Sequence variants of a minibinder against the ENTH domain of Arabidopsis At1g03050

The target is the ENTH domain of At1g03050, a putative clathrin assembly protein from Arabidopsis thaliana. The site is a mostly helical surface, rich in aromatic side chains and bordered by charged residues and a short loop.

Target sequence: GRSASLSELDVAIVKATRHEEFPAEEKYIREILSLTSYSRSYINACVSTLSRRLNKTKCWTVALKTLILIQRLLGEGDQAYEQEIFFATRRGTRLLNMSDFRDVSRSNSWDYSAFVRTYALYLDERLDFRMQARHGK

The 92-residue starting binder: SRLAEIDRRLVKMFMVLISGDSSQATSLDLTPGLPPDPPEVAGALLQVVKNIVFDSDDPDVVKFAADELRKFKKQTKSQDVKDLIDEILALV

Computed backbone of the complex, before any changes:
Amino acid sequence: GRSASLSELDVAIVKATRHEEFPAEEKYIREILSLTSYSRSYINACVSTLSRRLNKTKCWTVALKTLILIQRLLGEGDQAYEQEIFFATRRGTRLLNMSDFRDVSRSNSWDYSAFVRTYALYLDERLDFRMQARHGK
Amino acid sequence: SRLAEIDRRLVKMFMVLISGDSSQATSLDLTPGLPPDPPEVAGALLQVVKNIVFDSDDPDVVKFAADELRKFKKQTKSQDVKDLIDEILALV
């Protein structure tokens, strides 16, 4: 049923973003795209799960893989992803607002945190540009 | 443009982190002189560079990224990394 499909979505997101599999397997990304093509409520659930994942993680590899997944959703997913991710970033969930992200587990993790912050900024800036182009007339 | 500058910054950070090229580490707020990271890390960061090459409308950004990838290809001993770089260069 619908509850089982939402559970499958959460599992696919974990499998696409967990640090043990580097890089993410394409099949999990495609499963997320397929499940979230069903309805807007699945897109909302996906963005909510991604927000929790990014807010909770202290691991730069999980953060990076989650951002790569977000880029795939923006490029290949339903057009509603742009709006949902744009608003999630600017509300209390902060999604792409990763300006305070720090992985302090190792000395090189600090530098990869800088990469993560810059990549999140890139995604937000590109999204903002695309949103303004759609509404700029 | 602002997007082009962020694109270049990400490519430069990639080179510092993965190839060990310390020449711009300080200007990017990165630690100079760290050893190159393992091939699986390179693969993930190369996905970001691939996305830049695919998405950019600025031919100077694309050329810059391609030139940096050719440098890294000569340096890496990983055939998987070399193959991924060739895939990205085919988009150019």
């Amino acid at each position: 049923g619908r509850s089982a499909s939402l559970s499958e979505l959460d599992v696919a997101i974990v499998k696409a973003t967990r640090h043990e599999e580097f890089p993410a397997e394409e099949k999990y990304i495609r499963e997320i795209l397929s499940l979230t093509s069903y309805s807007r409520s699945y897109i909302n659930a996906c963005v909510s799960t991604l927000s929790r994942r990014l807010n909770k993680t202290k691991c730069w590899t999980v953060a990076l893989k989650t951002l790569i997944l977000i880029q795939r959703l923006l490029g290949e997913g339903d057009q509603a992803y742009e709006q949902e991710i744009f608003f999630a970033t600017r509300r209390g969930t902060r999604l792409l607002n990763m300006s305070d992200f720090r992985d302090v587990s190792r000395s090189n993790s600090w530098d990869y945190s800088a990469f993560v912050r810059t990549y999140a900024l890139y995604l937000d800036e590109r999204l903002d540009f695309r949103m303004q182009a759609r509404h700029g007339k | 443009s602002r997007l082009a500058e962020i694109d270049r910054r990400l490519v430069k950070m990639f080179m510092v982190l993965i190839s060990g090229d310390s020449s711009q580490a300080t200007s990017l707020d990165l630690t100079p002189g760290l050893p190159p990271d393992p091939p699986e890390v390179a693969g993930a960061l190369l996905q970001v560079v691939k996305n830049i090459v695919f998405d950019s409308d600025d031919p100077d950004v694309v050329k810059f990224a391609a030139d940096e990838l050719r440098k890294f290809k000569k340096q890496t001993k990983s055939q998987d990394v070399k193959d991924l770089i060739d895939e990205i260069l085919a988009l150019v």

Nothing here is measured: the structures are predictions, and every binding outcome is inferred from them.

In the starting model, binder helix 1 lies along the target helix carrying Tyr112, Phe115, Thr118, Tyr119 and Tyr122. A binder loop passes target Asn108 and Asp111, while binder helix 3 runs from target Phe22 toward Ile68 and Gln71. Each design is made from, and compared with, the best one so far, called the parent sequence.

Design 1 makes Leu10→Val in binder helix 1, and the modelled interface deteriorates sharply. Leucine sits among target Phe115, Thr118, Tyr119 and Tyr122, whereas the shorter valine reaches only Phe115. The likely cost is an underfilled hydrophobic patch, perhaps compounded by valine's lower helix propensity. New salt bridges from binder Arg2 and Asp7 do not compensate, and Leu10 stays.

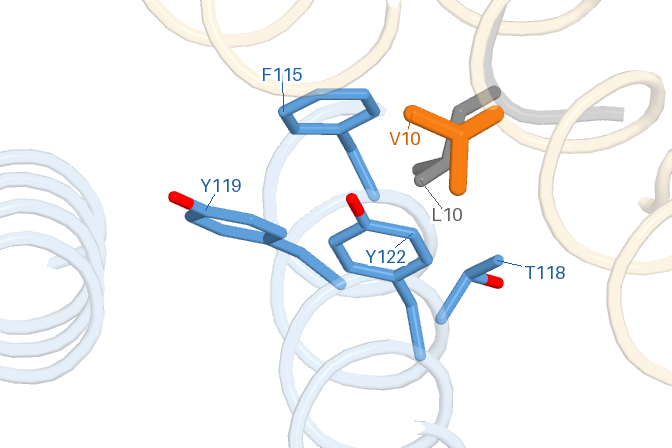
Leu10→Val beside target Phe115, Thr118, Tyr119 and Tyr122, with the old side chain gray, the new one orange and target residues blue. Only one of the repeated predictions is pictured each time, with dashes for its possible hydrogen bonds; only those that persist from model to model count as bonds in the text.

Design 2 combines Arg9→Lys, Glu40→Pro and Asp57→Glu, and it underperforms in silico. Lysine keeps arginine's contact with target Thr118, and loop position 57 has no lasting target contact either way. In helix 3, proline only grazes target Phe22, where glutamate rested against it. That loosening may contribute, but no single mutation can be blamed, and all are dropped.

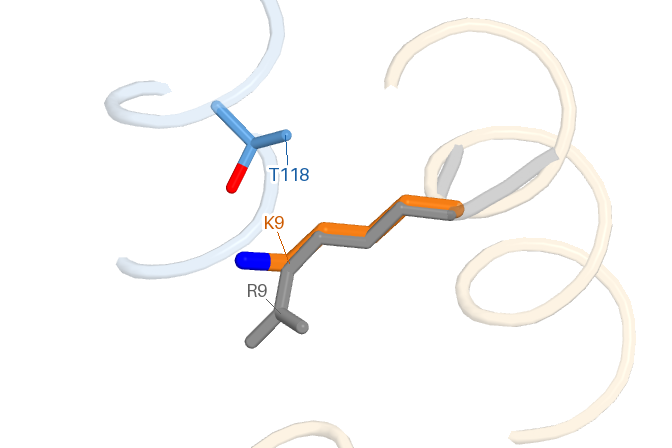
Arg9→Lys beside target Thr118.

Design 3 carries Asp7→Glu in helix 1, and predicted binding is improved. Both acids lie against target Tyr122, so the contacts do not explain the gain. Glutamate offers the same charge with more reach and a higher helix propensity, either of which could help. This becomes the parent sequence.

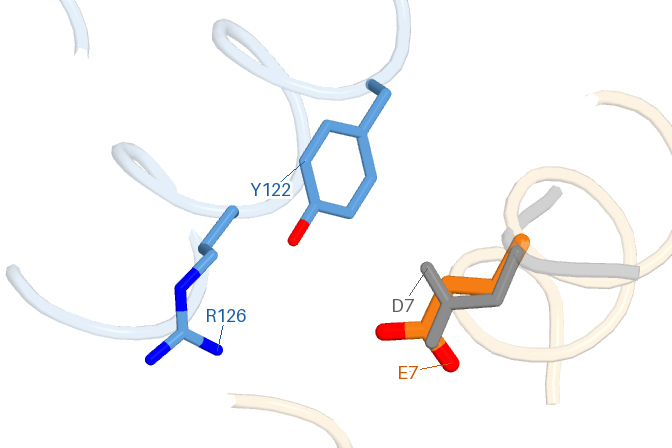
Asp7→Glu with target Tyr122 and Arg126.

Design 4, Leu45→Asp in helix 3, is far less likely to bind, by the model. Leucine contacts the rings of target Tyr112 and Phe115. Aspartate keeps Tyr112 and adds a hydrogen bond to it, but loses Phe115, while binder Val41 parts from target Trp60. Stripping water from a carboxylate among aromatic rings probably costs much more than the hydrogen bond returns. The mutation is discarded.

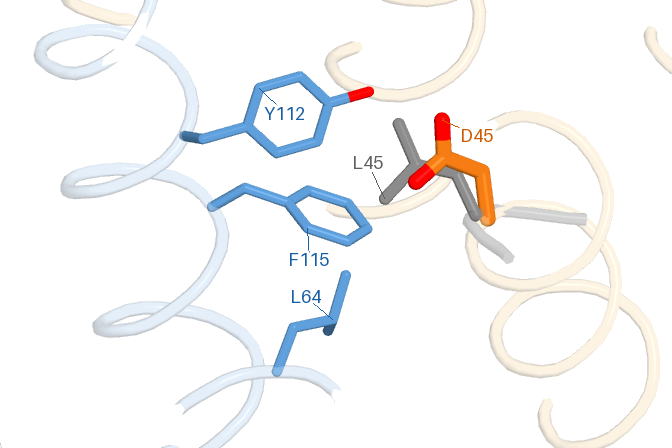
Leu45→Asp with target Leu64, Tyr112 and Phe115.

Design 5 brings together Leu3→Ile, Glu40→Pro and Leu45→Val, with predicted binding essentially unchanged. Near the start of helix 1, isoleucine keeps target Tyr122, Glu125 and Arg126 and adds Phe129. Valine preserves the contacts with target Tyr112 and Phe115, suggesting that position 45 needs nonpolar character more than length. Binder positions 40 and 41 both let go of target Phe22, so gains and losses may cancel. The parent sequence stands.

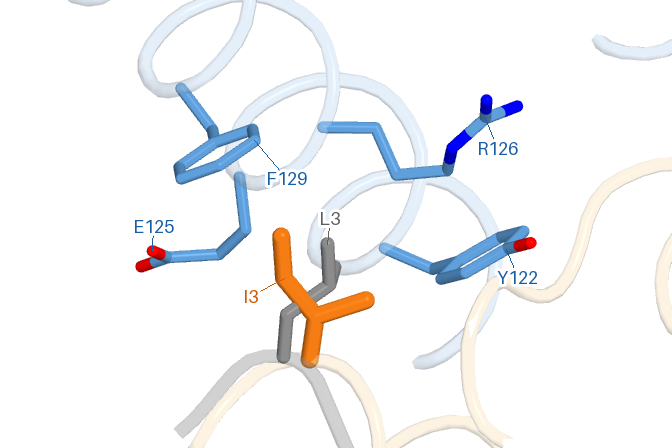
Leu3→Ile with target Tyr122, Glu125, Arg126 and Phe129.

In design 6, Met13→Gln is predicted to be harmless. This helix 1 methionine covers target Ala114, Phe115 and Thr118. Glutamine, similar in length but polar at the tip, gives up Ala114 and forms a hydrogen bond to Thr118. It looks like an even trade, and Met13 is retained.

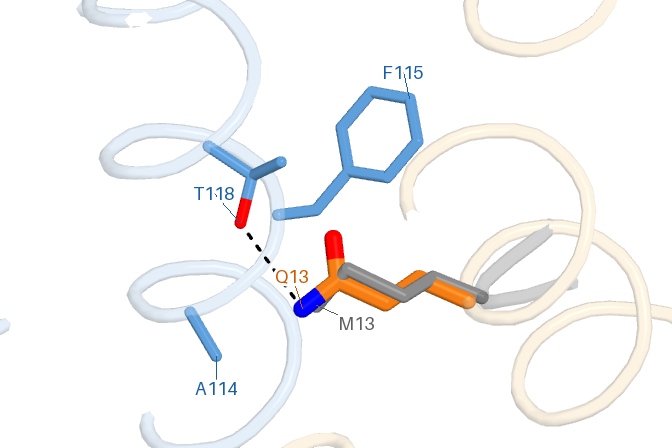
Met13→Gln with target Ala114, Phe115 and Thr118.

Design 7 introduces Ile6→Phe in helix 1 and performs about as well as the parent sequence in silico. The ring meets target Leu121, Tyr122 and Glu125, just as isoleucine does. There seems to be room for extra bulk, but it finds no new partner, and the mutation is not kept.

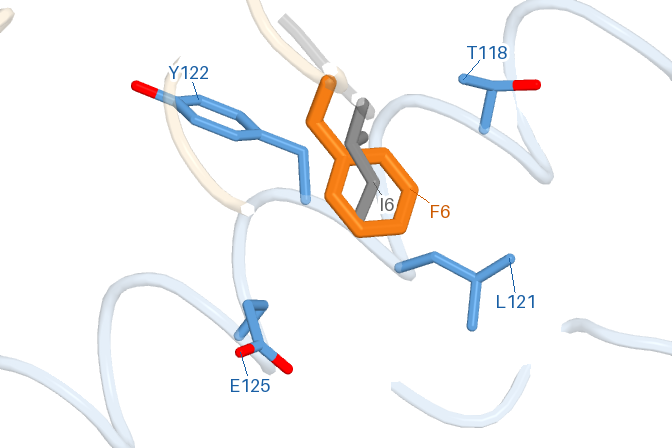
Ile6→Phe with target Thr118, Leu121, Tyr122 and Glu125.

With Asp37→Ala in the binder loop, design 8 is more likely to bind, by the model. Aspartate both touches target Tyr112 and hydrogen-bonds to it, while alanine keeps only the packing. One plausible reading is that a charge beside this ring, and near the acidic target Asp111, costs more than its hydrogen bond is worth. Ala37 joins Glu7 in the parent sequence.

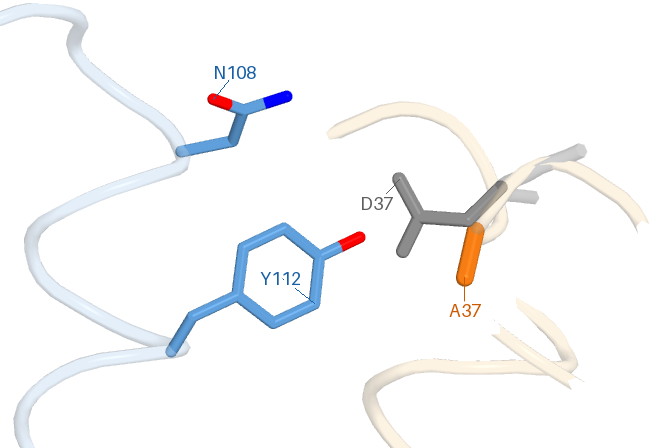
Asp37→Ala with target Asn108 and Tyr112.

Design 9 makes Ile6→Leu, and the modelled interface holds steady. Moving the side chain's branch point leaves the contacts with target Leu121, Tyr122 and Glu125 intact. Elsewhere, binder Ala37 slips off target Tyr112, hinting that its benefit comes from removing aspartate more than from its own packing. Ile6 stays.

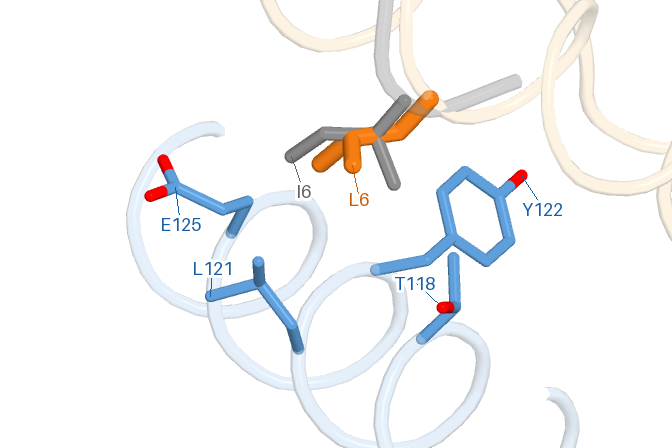
Ile6→Leu with target Thr118, Leu121, Tyr122 and Glu125.

Design 10 groups Thr31→Lys, Val48→Leu and Asn51→His, which together are predicted to be harmless. In the loop, lysine keeps the backbone hydrogen bond to target Asp111, loses the side-chain one and leans on target Trp110. In helix 3, the longer leucine adds target Ile68 to Phe115 and Tyr119, while histidine touches target Gln71 without asparagine's hydrogen bond. Extra packing may offset the lost polar contacts. None of these is carried forward.

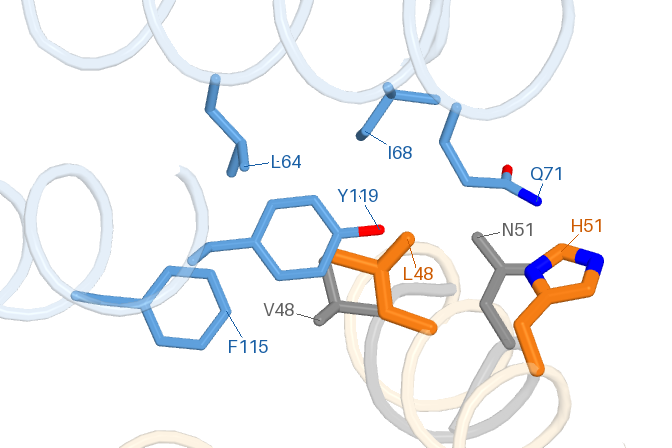
Val48→Leu and Asn51→His with target Leu64, Ile68, Gln71, Phe115 and Tyr119.

Design 11 has Gly43→Leu in helix 3, and predicted binding is about the same. Neither residue makes a persistent contact with the target, so the added hydrophobic surface apparently has nothing there to cover. The parent sequence keeps glycine.

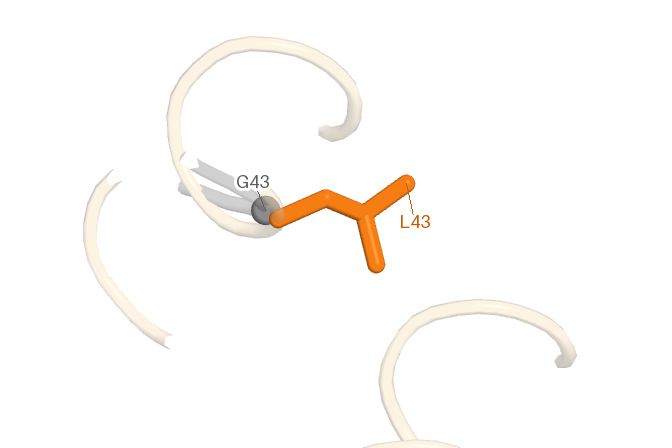
Gly43→Leu, with no target residue near enough to draw.

Design 12, with Ile6→Tyr, Thr31→Lys and Asn51→Leu, roughly matches the parent sequence in silico. Tyrosine takes over isoleucine's contacts with target Leu121, Tyr122 and Glu125. Lysine again exchanges a side-chain hydrogen bond to target Asp111 for contact with Trp110, and leucine rests on target Gln71, though its side chain cannot hydrogen-bond. The side-chain bonds from binder positions 31 and 51 thus look dispensable, at least in these combinations. The mutations are set aside.

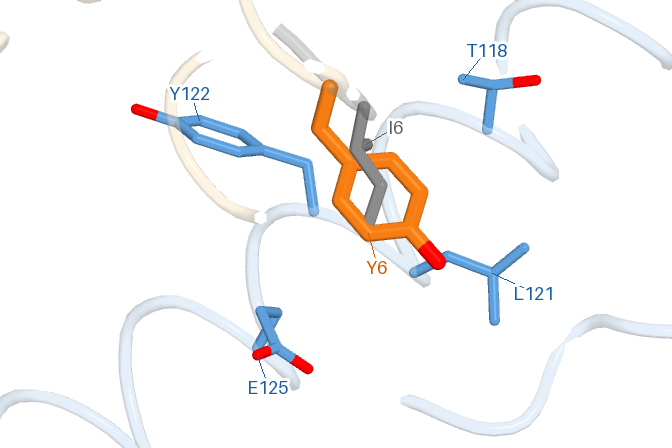
Ile6→Tyr with target Thr118, Leu121, Tyr122 and Glu125.

Design 13 combines Leu3→Ile, Ile6→Leu and Leu89→Phe, and by the model it is about as likely to bind as before. Ile3 again reaches target Phe129, Leu6 keeps that position's usual partners, and position 89 in helix 5 stays out of the interface. These hydrophobic swaps seem to rearrange the packing without improving it, and none is adopted.

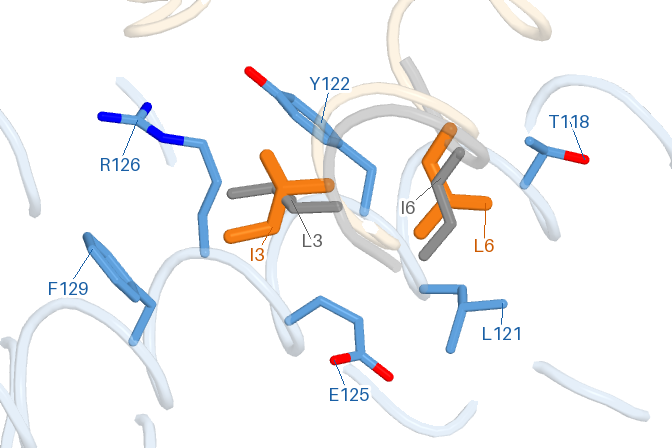
Leu3→Ile and Ile6→Leu with target Thr118, Leu121, Tyr122, Glu125, Arg126 and Phe129.

In design 14, Thr31→Ser leaves predicted binding effectively unchanged. Serine retains the hydroxyl, and both the backbone and side-chain hydrogen bonds to target Asp111 persist. Threonine's methyl group appears to add little in this loop, though Thr31 remains in the parent sequence.

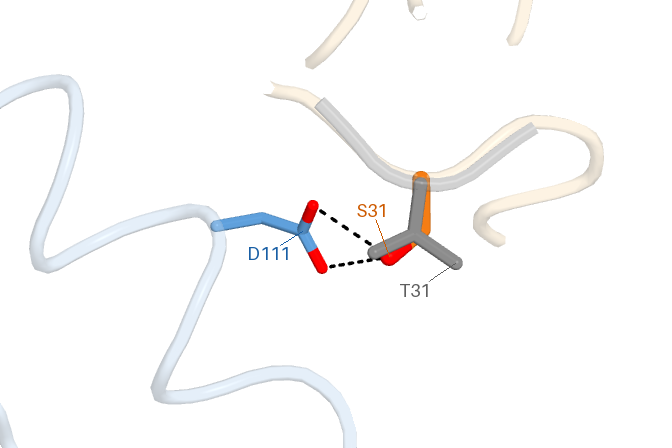
Thr31→Ser beside target Asp111.

Design 15 makes Phe14→Val, Ala44→Ile and Leu45→Val, and the modelled interface improves. In helix 3, Ala44 touches only target Phe22, whereas isoleucine spans Glu21, Phe22 and Pro23 in the target loop and Leu64 and Lys65 on a nearby helix. In helix 1, Val14 settles against target Phe115, which phenylalanine only brushed. Position 45 shifts from target Phe115 to Tyr112, and binder Ile6 and Arg9 lose some packing.

Filling the space between the target's loop and helix is an attractive explanation, but Ala44→Ile is not tested alone, so the credit belongs to the combination. All three mutations enter the parent sequence.

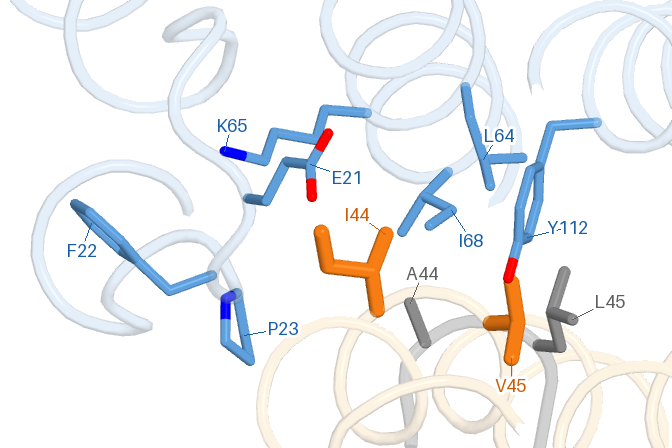
Ala44→Ile and Leu45→Val with target Glu21, Phe22, Pro23, Leu64, Lys65, Ile68 and Tyr112.

Design 16 carries Glu7→Phe, which is predicted to be neither helpful nor harmful. In the parent sequence, glutamate now hydrogen-bonds to target Tyr122 as well as lying against it, while phenylalanine hardly meets that ring. Meanwhile, binder Ile6 regains target Leu121 and Glu125, and binder Arg9 regains target Thr118, which may make up the difference. Glu7 is retained, although its hydrogen bond does not seem essential.

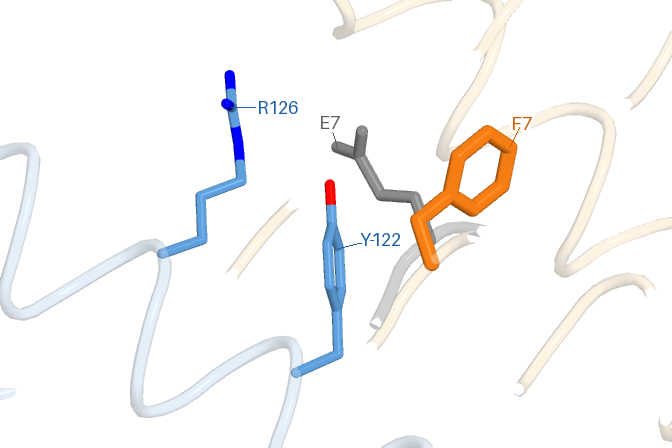
Glu7→Phe with target Tyr122 and Arg126.

The best overall is design 15, which differs from the start by Asp7→Glu, Phe14→Val, Asp37→Ala, Ala44→Ile and Leu45→Val. It far outperforms the starting binder in silico, and its interface is predicted with confidence.

Its sequence: SRLAEIERRLVKMVMVLISGDSSQATSLDLTPGLPPAPPEVAGIVLQVVKNIVFDSDDPDVVKFAADELRKFKKQTKSQDVKDLIDEILALV

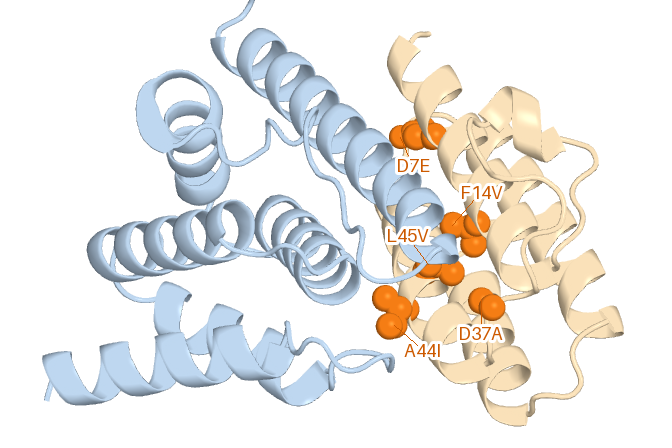
The whole final complex, with the target pale blue, the binder pale orange and side chains that differ from the start as orange spheres.

For this target, the predictions favor nonpolar coverage of its Tyr112, Phe115, Tyr119 and Tyr122. Binder Leu10 is central, supported by Met13, Leu17, Val48 and a leucine or valine at 45. They also favor Ile44, reaching toward the target's Phe22 loop, as a package with Val14 and Val45. Alanine is preferred to aspartate at binder position 37, and glutamate to aspartate at 7.

The model is more permissive around the edges. Binder position 6 accepts aliphatic or aromatic side chains, and 31 tolerates serine or, in combination, lysine, with the backbone bond to target Asp111 intact. Extra bulk at binder positions 43 and 89 brings no evident predicted gain. What the predictions argue against most strongly is shortening Leu10 to valine or putting an aspartate at 45 among the target's aromatic rings, even when it gains a hydrogen bond.